# Shaping an antibody interface against ZapA

The target is the cell division protein ZapA: MSLHSQSINVVNILGTEYSLKAPEGEEQTLSQAAHMLNVALSETKRKFPTLIGDKLLVLAALNLCSRQIELQREHQRTLEQTQAKVDAAVDAIARTLGEP

The starting antibody Fv is: VH: EVQLVESGGGLVQPGGSLRLSCAASGFKFRRYDMNWVRQAPGKGLEWVGEITVMFDFITTHYAESVKGRFTISRDDSKNSLYLQMNSLKTEDTAVYYCARGPDYLQYDSEDRNGMDPWGQGTTVTVSS VL: DIVMTQTPLSLSVTPGQPASISCKSSQSLLLNSGVTWFNWVLQKPGQSPQRLIYEVSNRSSGVPDRFSGSGSGTDFTLKISRVEAEDVGVYYCMQGLSGTTFGQGTKLEIK

Predicted complex (target, then binder):
Amino acid sequence: MSLHSQSINVVNILGTEYSLKAPEGEEQTLSQAAHMLNVALSETKRKFPTLIGDKLLVLAALNLCSRQIELQREHQRTLEQTQAKVDAAVDAIARTLGEP
Amino acid sequence: EVQLVESGGGLVQPGGSLRLSCAASGFKFRRYDMNWVRQAPGKGLEWVGEITVMFDFITTHYAESVKGRFTISRDDSKNSLYLQMNSLKTEDTAVYYCARGPDYLQYDSEDRNGMDPWGQGTTVTVSS
Amino acid sequence: DIVMTQTPLSLSVTPGQPASISCKSSQSLLLNSGVTWFNWVLQKPGQSPQRLIYEVSNRSSGVPDRFSGSGSGTDFTLKISRVEAEDVGVYYCMQGLSGTTFGQGTKLEIK
């Protein structure tokens, strides 16, 4: 661990600046996370314009967590579909090898 | 396949009422915002309003020209969107489209953006 | 309300030539979030509208790469690099930041 490899990143969330340290090479991850959070907050604020403060943050965070769960479900479905294609290819090869 | 089919249009006198329906199929209707958009004869597109969803929270927003006269509702058990139009005026004469809004659970930015697809439209004529 | 103003309102183009349509919003569509709620929609003759471009510059699925969008803040442009006969129709810009507002439309014709 290098004591001099950290950088201070300023991210803006709903007009408030936060100074955060990220390990070297993780600055883009922090920037992308801040962007994702700002998008979720903007979507939530557009739908519920009178929502402010901690209620806005909680609802946006719940939406982000729910999107993560949905992404995990979609990924699992893709893995299952890929396994089915592999199984079908193996069966097709087995039929070919079983023929004279 | 994703489909939106509007119905309930017709001829009505000024001051009258009419209820439009939009039947949805081919997608998880309960996850999506929905819009009504109209087009007067020979004119451009005019947004009428939306019904938005996030979990069990539902809210509606309307164009100023229809606020107080039109009400948007949905029935997720029937995959249906409705537009109740009251106190109709001749300037409400238009083809009315339903259009699918964003899916609040989707990460893909294309699916988080709305106005795709649109239905075929249903015609409302308000005339004496 | 956010007003969307398109120019030109009518455009006649020789096949194979480029076309450009401008749209200006009455206020910035860019928030601190970095998201710009701006789309382009095409209505072909006798058809329902269809979305072409979302979030300024992203082509919807199935839209040819001759269509491109650009812009920021209040000024937006749709370009067609080589106009084809199937591109005729009325093009609308729209904002999704506060409700939804469409531009007046730009009618594209082949001459």

The site is mostly helical, with charged residues such as Glu43, Arg46, Lys47 and Arg67 beside a hydrophobic patch of Phe48, Leu59 and Leu62. Antibody residues carry H: (heavy) or L: (light) and are numbered sequentially along each chain; unprefixed residues belong to ZapA. All structures and binding outcomes here are predictions from a modeled interface, not measurements.

## Around Arg46, Lys47 and Arg67

What follows from changing H:glutamate 50 to tryptophan, H:valine 53 to tryptophan and H:tyrosine 104 to aspartate? H:Glu50 forms a salt bridge with Arg46, while H:Val53 and H:Tyr104 make backbone hydrogen bonds with Lys47 and Arg67, respectively.

This trial is predicted to bind far more weakly than the start. No reliable complex emerges, though replacing a salt bridge with bulk plausibly contributes.

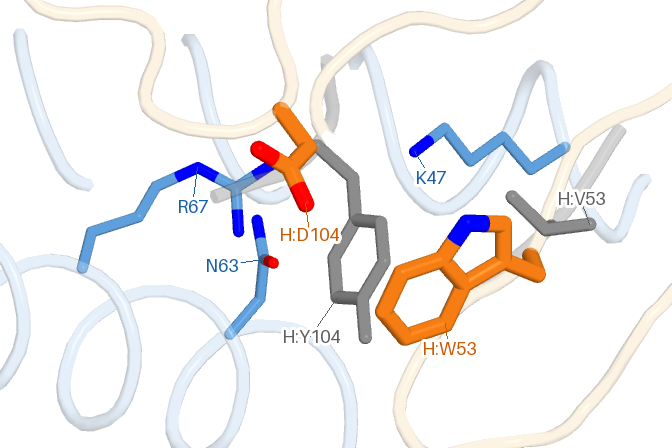
H:tyrosine 104 to aspartate and H:valine 53 to tryptophan, with old side chains gray, new ones orange, and target residues Lys47, Asn63 and Arg67 blue. Dashes in these pictures mark polar contacts in a single prediction; a bond that most other predictions lack is treated as absent in the text.

How about H:threonine 52 to glutamate, H:phenylalanine 57 to tyrosine and L:leucine 97 to glutamine? H:Thr52 rests against Lys47, H:Phe57 covers Phe48 and Leu59, and L:Leu97 grazes Arg46.

The combination is expected to reduce affinity. H:Tyr57 and L:Gln97 keep their partners, but H:Glu52 pairs with Arg46, which loses its bonds to H:Glu50 and L:Gly99. The added carboxylate may disrupt an existing network.

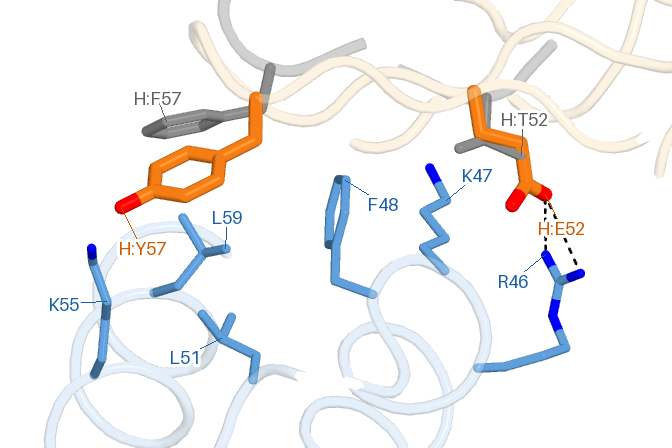
H:phenylalanine 57 to tyrosine and H:threonine 52 to glutamate near Arg46, Lys47, Phe48 and Leu59.

What happens with H:valine 53 to lysine, H:tyrosine 104 to tryptophan and L:asparagine 32 to phenylalanine? The heavy-chain residues make backbone bonds with Lys47 and Arg67; L:Asn32 only brushes Asn12 and Gly15.

This design is predicted to bind more tightly and becomes the running best. The backbone bonds persist, H:Trp104 meets Asn63, and L:Phe32 lies against Leu14 and Gly15. Burying more surface under aromatic rings probably helps, although no mutation is isolated.

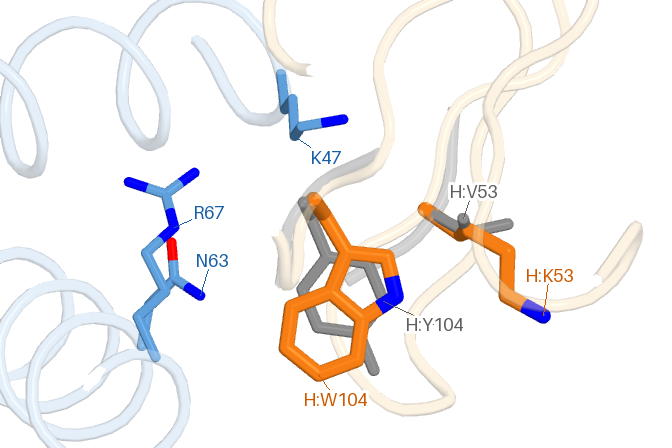
H:tyrosine 104 to tryptophan and H:valine 53 to lysine beside Lys47, Asn63 and Arg67.

## The hydrophobic patch and CDR-L1

H:Phe55 spans Leu59, Leu62, Asn63 and Ser66; H:Trp104 contacts Asn63 and Arg67; L:Trp37 covers Ser42, Glu43 and Arg46. What comes of H:phenylalanine 55 to leucine, H:tryptophan 104 to tyrosine and L:tryptophan 37 to tyrosine?

Predicted affinity is about unchanged, so the running best stays. H:Leu55 covers less, and H:Glu50 loses its salt bridge. Meanwhile, L:Tyr37 hydrogen-bonds to Ser42 and Glu43, and H:Lys28 pairs with Glu70, so gains may offset losses.

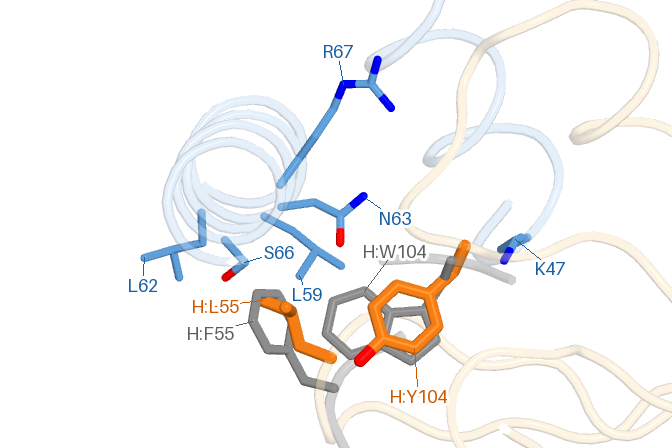
H:phenylalanine 55 to leucine and H:tryptophan 104 to tyrosine near Leu59, Leu62, Asn63 and Arg67.

What about H:phenylalanine 57 to valine, L:phenylalanine 32 to leucine and L:tryptophan 37 to lysine? These rings lie against Phe48 and Leu59, Leu14 and Gly15, and Ser42, Glu43 and Arg46, respectively.

The set is computed to be strongly unfavorable, with no dependable binding geometry. Lost aromatic surface and a positive charge near Arg46 are possible causes.

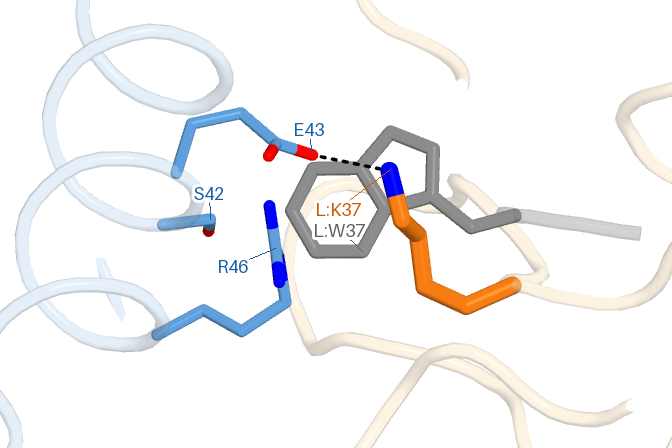
L:tryptophan 37 to lysine beside Ser42, Glu43 and Arg46.

Starting from those same rings and contacts, how do H:phenylalanine 57 to leucine, L:phenylalanine 32 to threonine and L:tryptophan 37 to serine fare?

They are expected to reduce affinity. H:Leu57 still reaches Phe48 and Leu59, but L:Thr32 merely skims Ser42 and L:Ser37 has no lasting partner. The small polar side chains seem unable to replace the rings' packing.

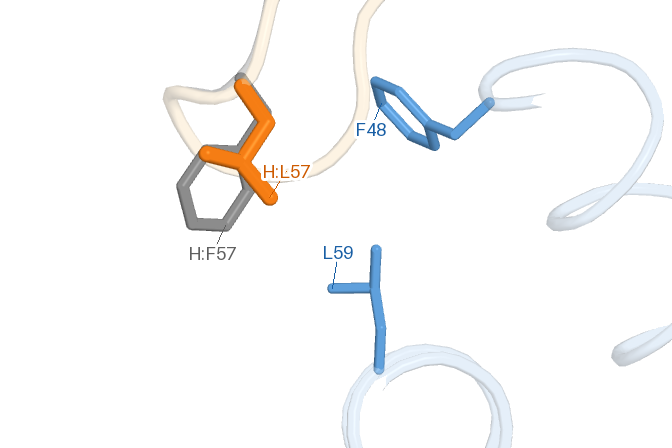
H:phenylalanine 57 to leucine against Phe48 and Leu59.

## CDR-H3 and its neighboring loops

What is the effect of H:tryptophan 104 to valine, H:leucine 105 to glutamate and L:serine 33 to tyrosine? H:Trp104 contacts Asn63 and Arg67, H:Leu105 touches Ser66 and Glu70, and L:Ser33 meets His35 and Asn38.

Much weaker binding is predicted, and the antibody cannot be placed reliably. H:Glu105 might repel Glu70, while valine removes surface and tyrosine could crowd Asn38.

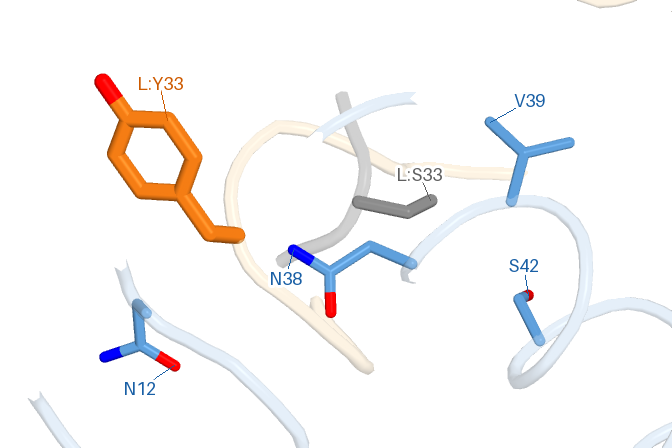
L:serine 33 to tyrosine near Asn12, Asn38, Val39 and Ser42.

H:Met54 nestles among Thr44, Lys47, Phe48, Leu59 and Asn63; H:Leu105 touches Ser66 and Glu70; L:Phe32 covers Leu14 and Gly15. How do H:methionine 54 to tyrosine, H:leucine 105 to tyrosine and L:phenylalanine 32 to glutamine perform?

They are expected to reduce affinity sharply. The new contacts are uncertain, but a rigid ring may fit poorly where flexible methionine sits.

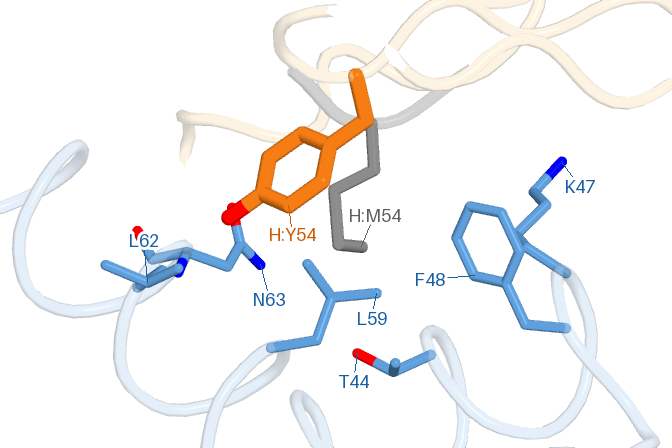
H:methionine 54 to tyrosine among Thr44, Lys47, Phe48, Leu59 and Asn63.

What results from H:phenylalanine 55 to tyrosine, H:glutamine 106 to tyrosine and L:leucine 97 to asparagine? H:Phe55 lies along the helix from Leu59 to Ser66, while H:Gln106 grazes Arg67 and L:Leu97 grazes Arg46.

This trial is computed to be unfavorable. H:Tyr55 adds hydrogen bonds to Ser66 and the backbone of Leu62 and Asn63. H:Tyr106 bonds to Glu43 and Arg67, but H:Arg112 loses its salt bridge to Glu43. The new bonds may not repay that loss and the cost of stripping water from polar groups.

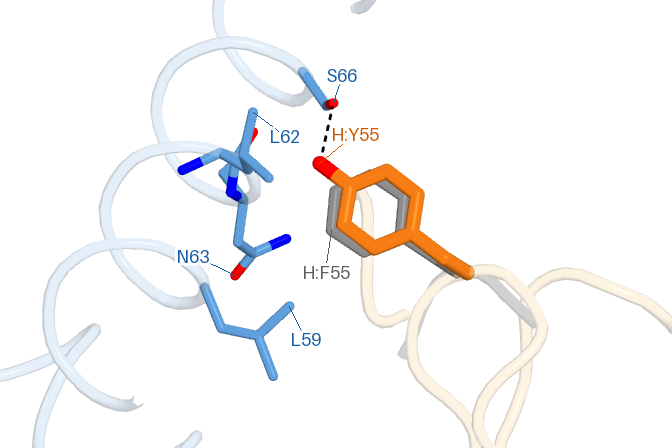
H:phenylalanine 55 to tyrosine along Leu59, Leu62, Asn63 and Ser66.

And H:glutamine 106 to serine, L:glycine 34 to alanine and L:glycine 96 to serine? H:Gln106 brushes Arg67, L:Gly34 has no consistent partner, and L:Gly96 makes a backbone bond with Arg46.

These mutations are expected to enhance affinity and enter the running best. H:Ser106 gains a backbone bond with Arg67, L:Ala34 meets Asn38 and Val39, and L:Ser96 keeps the Arg46 bond. L:Leu31 also settles against Ser42 and Lys45. Closer packing may outweigh contacts lost at Lys47 and His35.

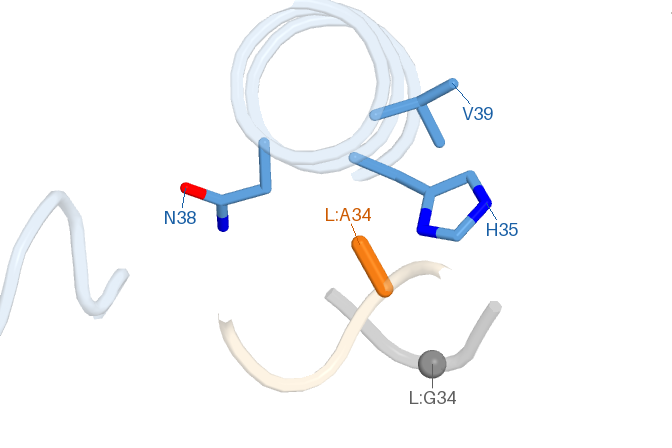
L:glycine 34 to alanine beside His35, Asn38 and Val39.

H:Tyr107 touches Leu71, L:Ala34 meets Asn38 and Val39, and L:Leu97 skims Arg46. What follows from H:tyrosine 107 to tryptophan, L:alanine 34 to leucine and L:leucine 97 to aspartate?

The variant is predicted to bind more weakly. H:Trp107 adds Met36, Arg67 and Gln68, but L:Leu34 loses Val39, L:Leu31 leaves Lys45, and L:Asp97 forms no salt bridge. Leucine may be too large for close light-chain packing here.

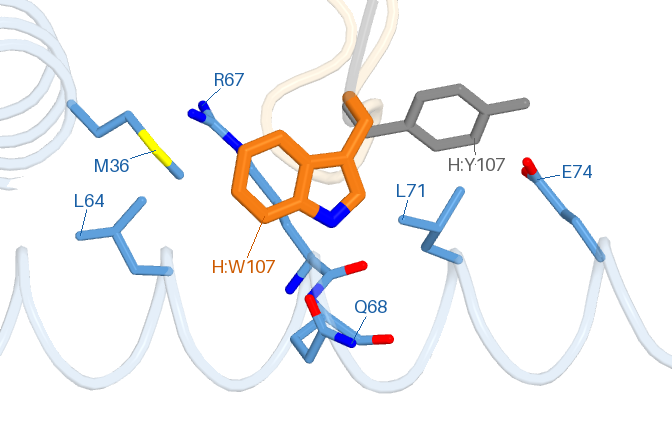
H:tyrosine 107 to tryptophan near Met36, Arg67, Gln68 and Leu71.

## CDR-H2 and the light-chain face

What happens with H:threonine 52 to valine, H:phenylalanine 55 to leucine and L:tryptophan 37 to phenylalanine? H:Thr52 now only grazes Arg46 and Lys47, H:Phe55 spans Leu59 to Ser66, and L:Trp37 hydrogen-bonds to Ser42 while covering Glu43 and Arg46.

The combination is computed to be favorable and becomes the running best. H:Val52 rests against Lys47, H:Leu55 against Leu59 and Leu62, and L:Phe37 against Ser42 and Arg46. H:His61 gains a hydrogen bond with Lys47 and L:Leu31 with Ser42, suggesting that compact nonpolar side chains let neighbors settle closer.

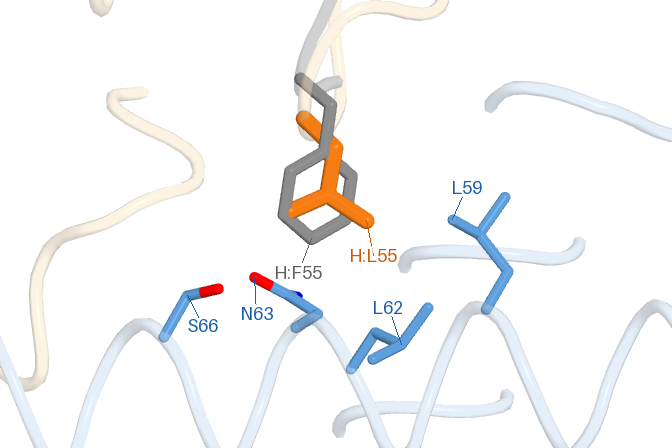
H:phenylalanine 55 to leucine beside Leu59, Leu62, Asn63 and Ser66.

How about H:lysine 53 to aspartate, H:methionine 54 to leucine and H:leucine 105 to serine? H:Lys53 makes a backbone bond with Lys47, H:Met54 fills its pocket beside Phe48, and H:Leu105 touches Ser66 and Glu70.

Far weaker binding is predicted. H:Asp53 keeps the backbone bond, but H:Leu54 retains only Phe48 and Leu59, and H:Ser105 hardly reaches ZapA. H:Phe57 also leaves Leu59. Lost packing probably dominates, despite new contacts from H:Trp104.

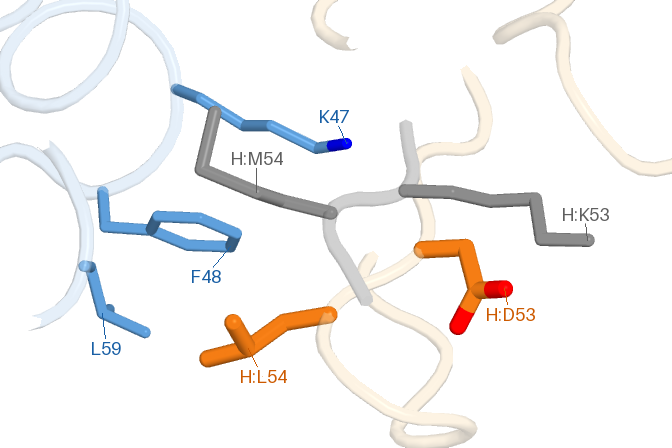
H:methionine 54 to leucine and H:lysine 53 to aspartate near Lys47, Phe48 and Leu59, with the old binder superimposed on the new pose.

H:Glu50 pairs with Arg46, H:Phe57 covers Phe48 and Leu59, and L:Val35 touches Val39 and Ser42. What comes of H:glutamate 50 to lysine, H:phenylalanine 57 to methionine and L:valine 35 to isoleucine?

This trial is expected to reduce affinity. H:Met57 keeps its partners and L:Ile35 adds Glu43, but H:Lys50 puts a positive charge beside Arg46, which also loses its bond with L:Gly99. Charge reversal is the likeliest cause.

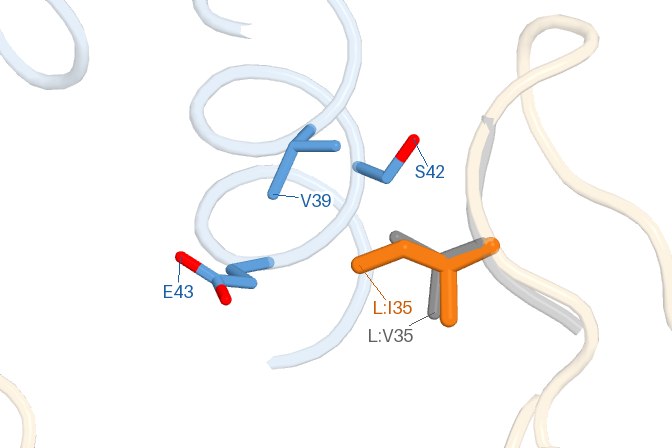
L:valine 35 to isoleucine beside Val39, Ser42 and Glu43.

What if L:valine 35 to isoleucine instead accompanies H:lysine 28 to threonine and L:serine 96 to glycine? L:Val35 touches Val39 and Ser42, H:Lys28 sits near the like-charged Arg77, and L:Ser96 makes a backbone bond with Arg46.

The set is computed to be roughly neutral and is not kept. H:Thr28 has no stable contact, L:Ile35 again adds Glu43, and L:Gly96 preserves the bond. These swaps appear tolerated, unless their effects cancel.

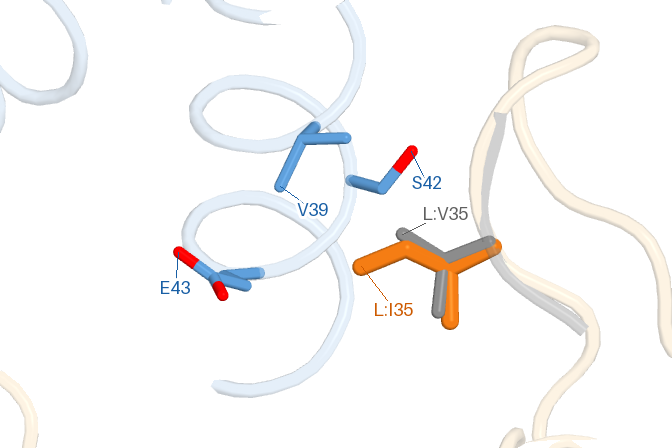
L:valine 35 to isoleucine with Val39, Ser42 and Glu43.

How do H:glutamate 50 to aspartate, L:phenylalanine 37 to methionine and L:glycine 99 to threonine fare? The old residues engage Arg46 through a salt bridge, ring packing and a backbone bond, respectively; L:Phe37 also touches Ser42.

The design is predicted to bind much more weakly. The salt bridge and backbone bond survive, but L:Met37 makes no lasting contact, L:Leu31 leaves Lys45, and L:Val35 leaves Ser42. Removing the ring may loosen this face, though the other mutations could contribute.

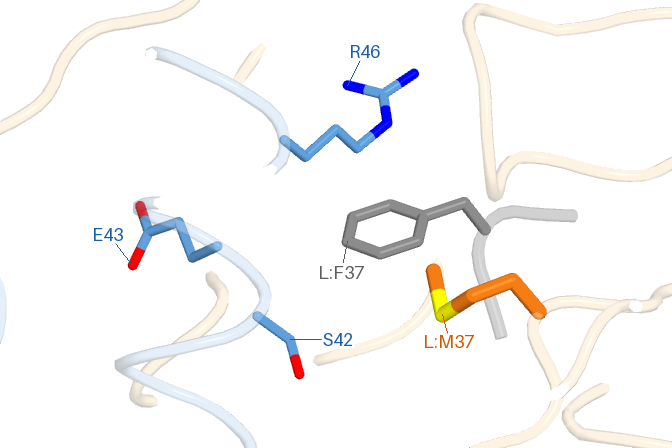
L:phenylalanine 37 to methionine near Ser42, Glu43 and Arg46.

## The whole interface

The overall best design carries H:Val52, H:Lys53, H:Leu55, H:Trp104, H:Ser106, L:Phe32, L:Ala34, L:Phe37 and L:Ser96, and is predicted to bind far more tightly than the start.

Its sequence is: VH: EVQLVESGGGLVQPGGSLRLSCAASGFKFRRYDMNWVRQAPGKGLEWVGEIVKMLDFITTHYAESVKGRFTISRDDSKNSLYLQMNSLKTEDTAVYYCARGPDWLSYDSEDRNGMDPWGQGTTVTVSS VL: DIVMTQTPLSLSVTPGQPASISCKSSQSLLLFSAVTFFNWVLQKPGQSPQRLIYEVSNRSSGVPDRFSGSGSGTDFTLKISRVEAEDVGVYYCMQSLSGTTFGQGTKLEIK

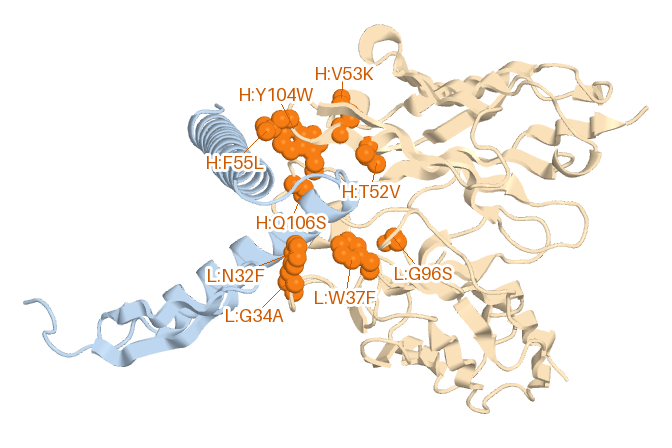
The final complex, with ZapA pale blue, the antibody pale orange and side chains that differ from the start as orange spheres.

Because the mutations come in groups, preferences at single positions remain inferences. The predictions favor keeping complementary charges: H:Glu50 with Arg46, H:Asp33 with Lys47, H:Arg31 with Glu70 and H:Arg112 with Glu43. Backbone hydrogen bonds with Arg46, Lys47 and Arg67 support these pairs.

Over the hydrophobic patch, they favor flexible H:Met54, aromatic H:Phe57 and nonpolar leucine or phenylalanine at H:55. CDR-H3 appears to need a ring at H:104 and leucine at H:105. On the light chain, the predictions favor rings at L:32, near Leu14, and L:37, against Ser42 and Arg46, with small L:Ala34 beside Asn38 and Val39.

They disfavor combinations that put positive charge or a competing carboxylate near Arg46, remove those light-chain rings, replace H:Met54 or H:Leu105, or make L:Leu97 polar, a pattern its faint contact does not explain. Extra bulk or hydrogen bonds are not expected to enhance affinity when they displace existing salt bridges and close packing.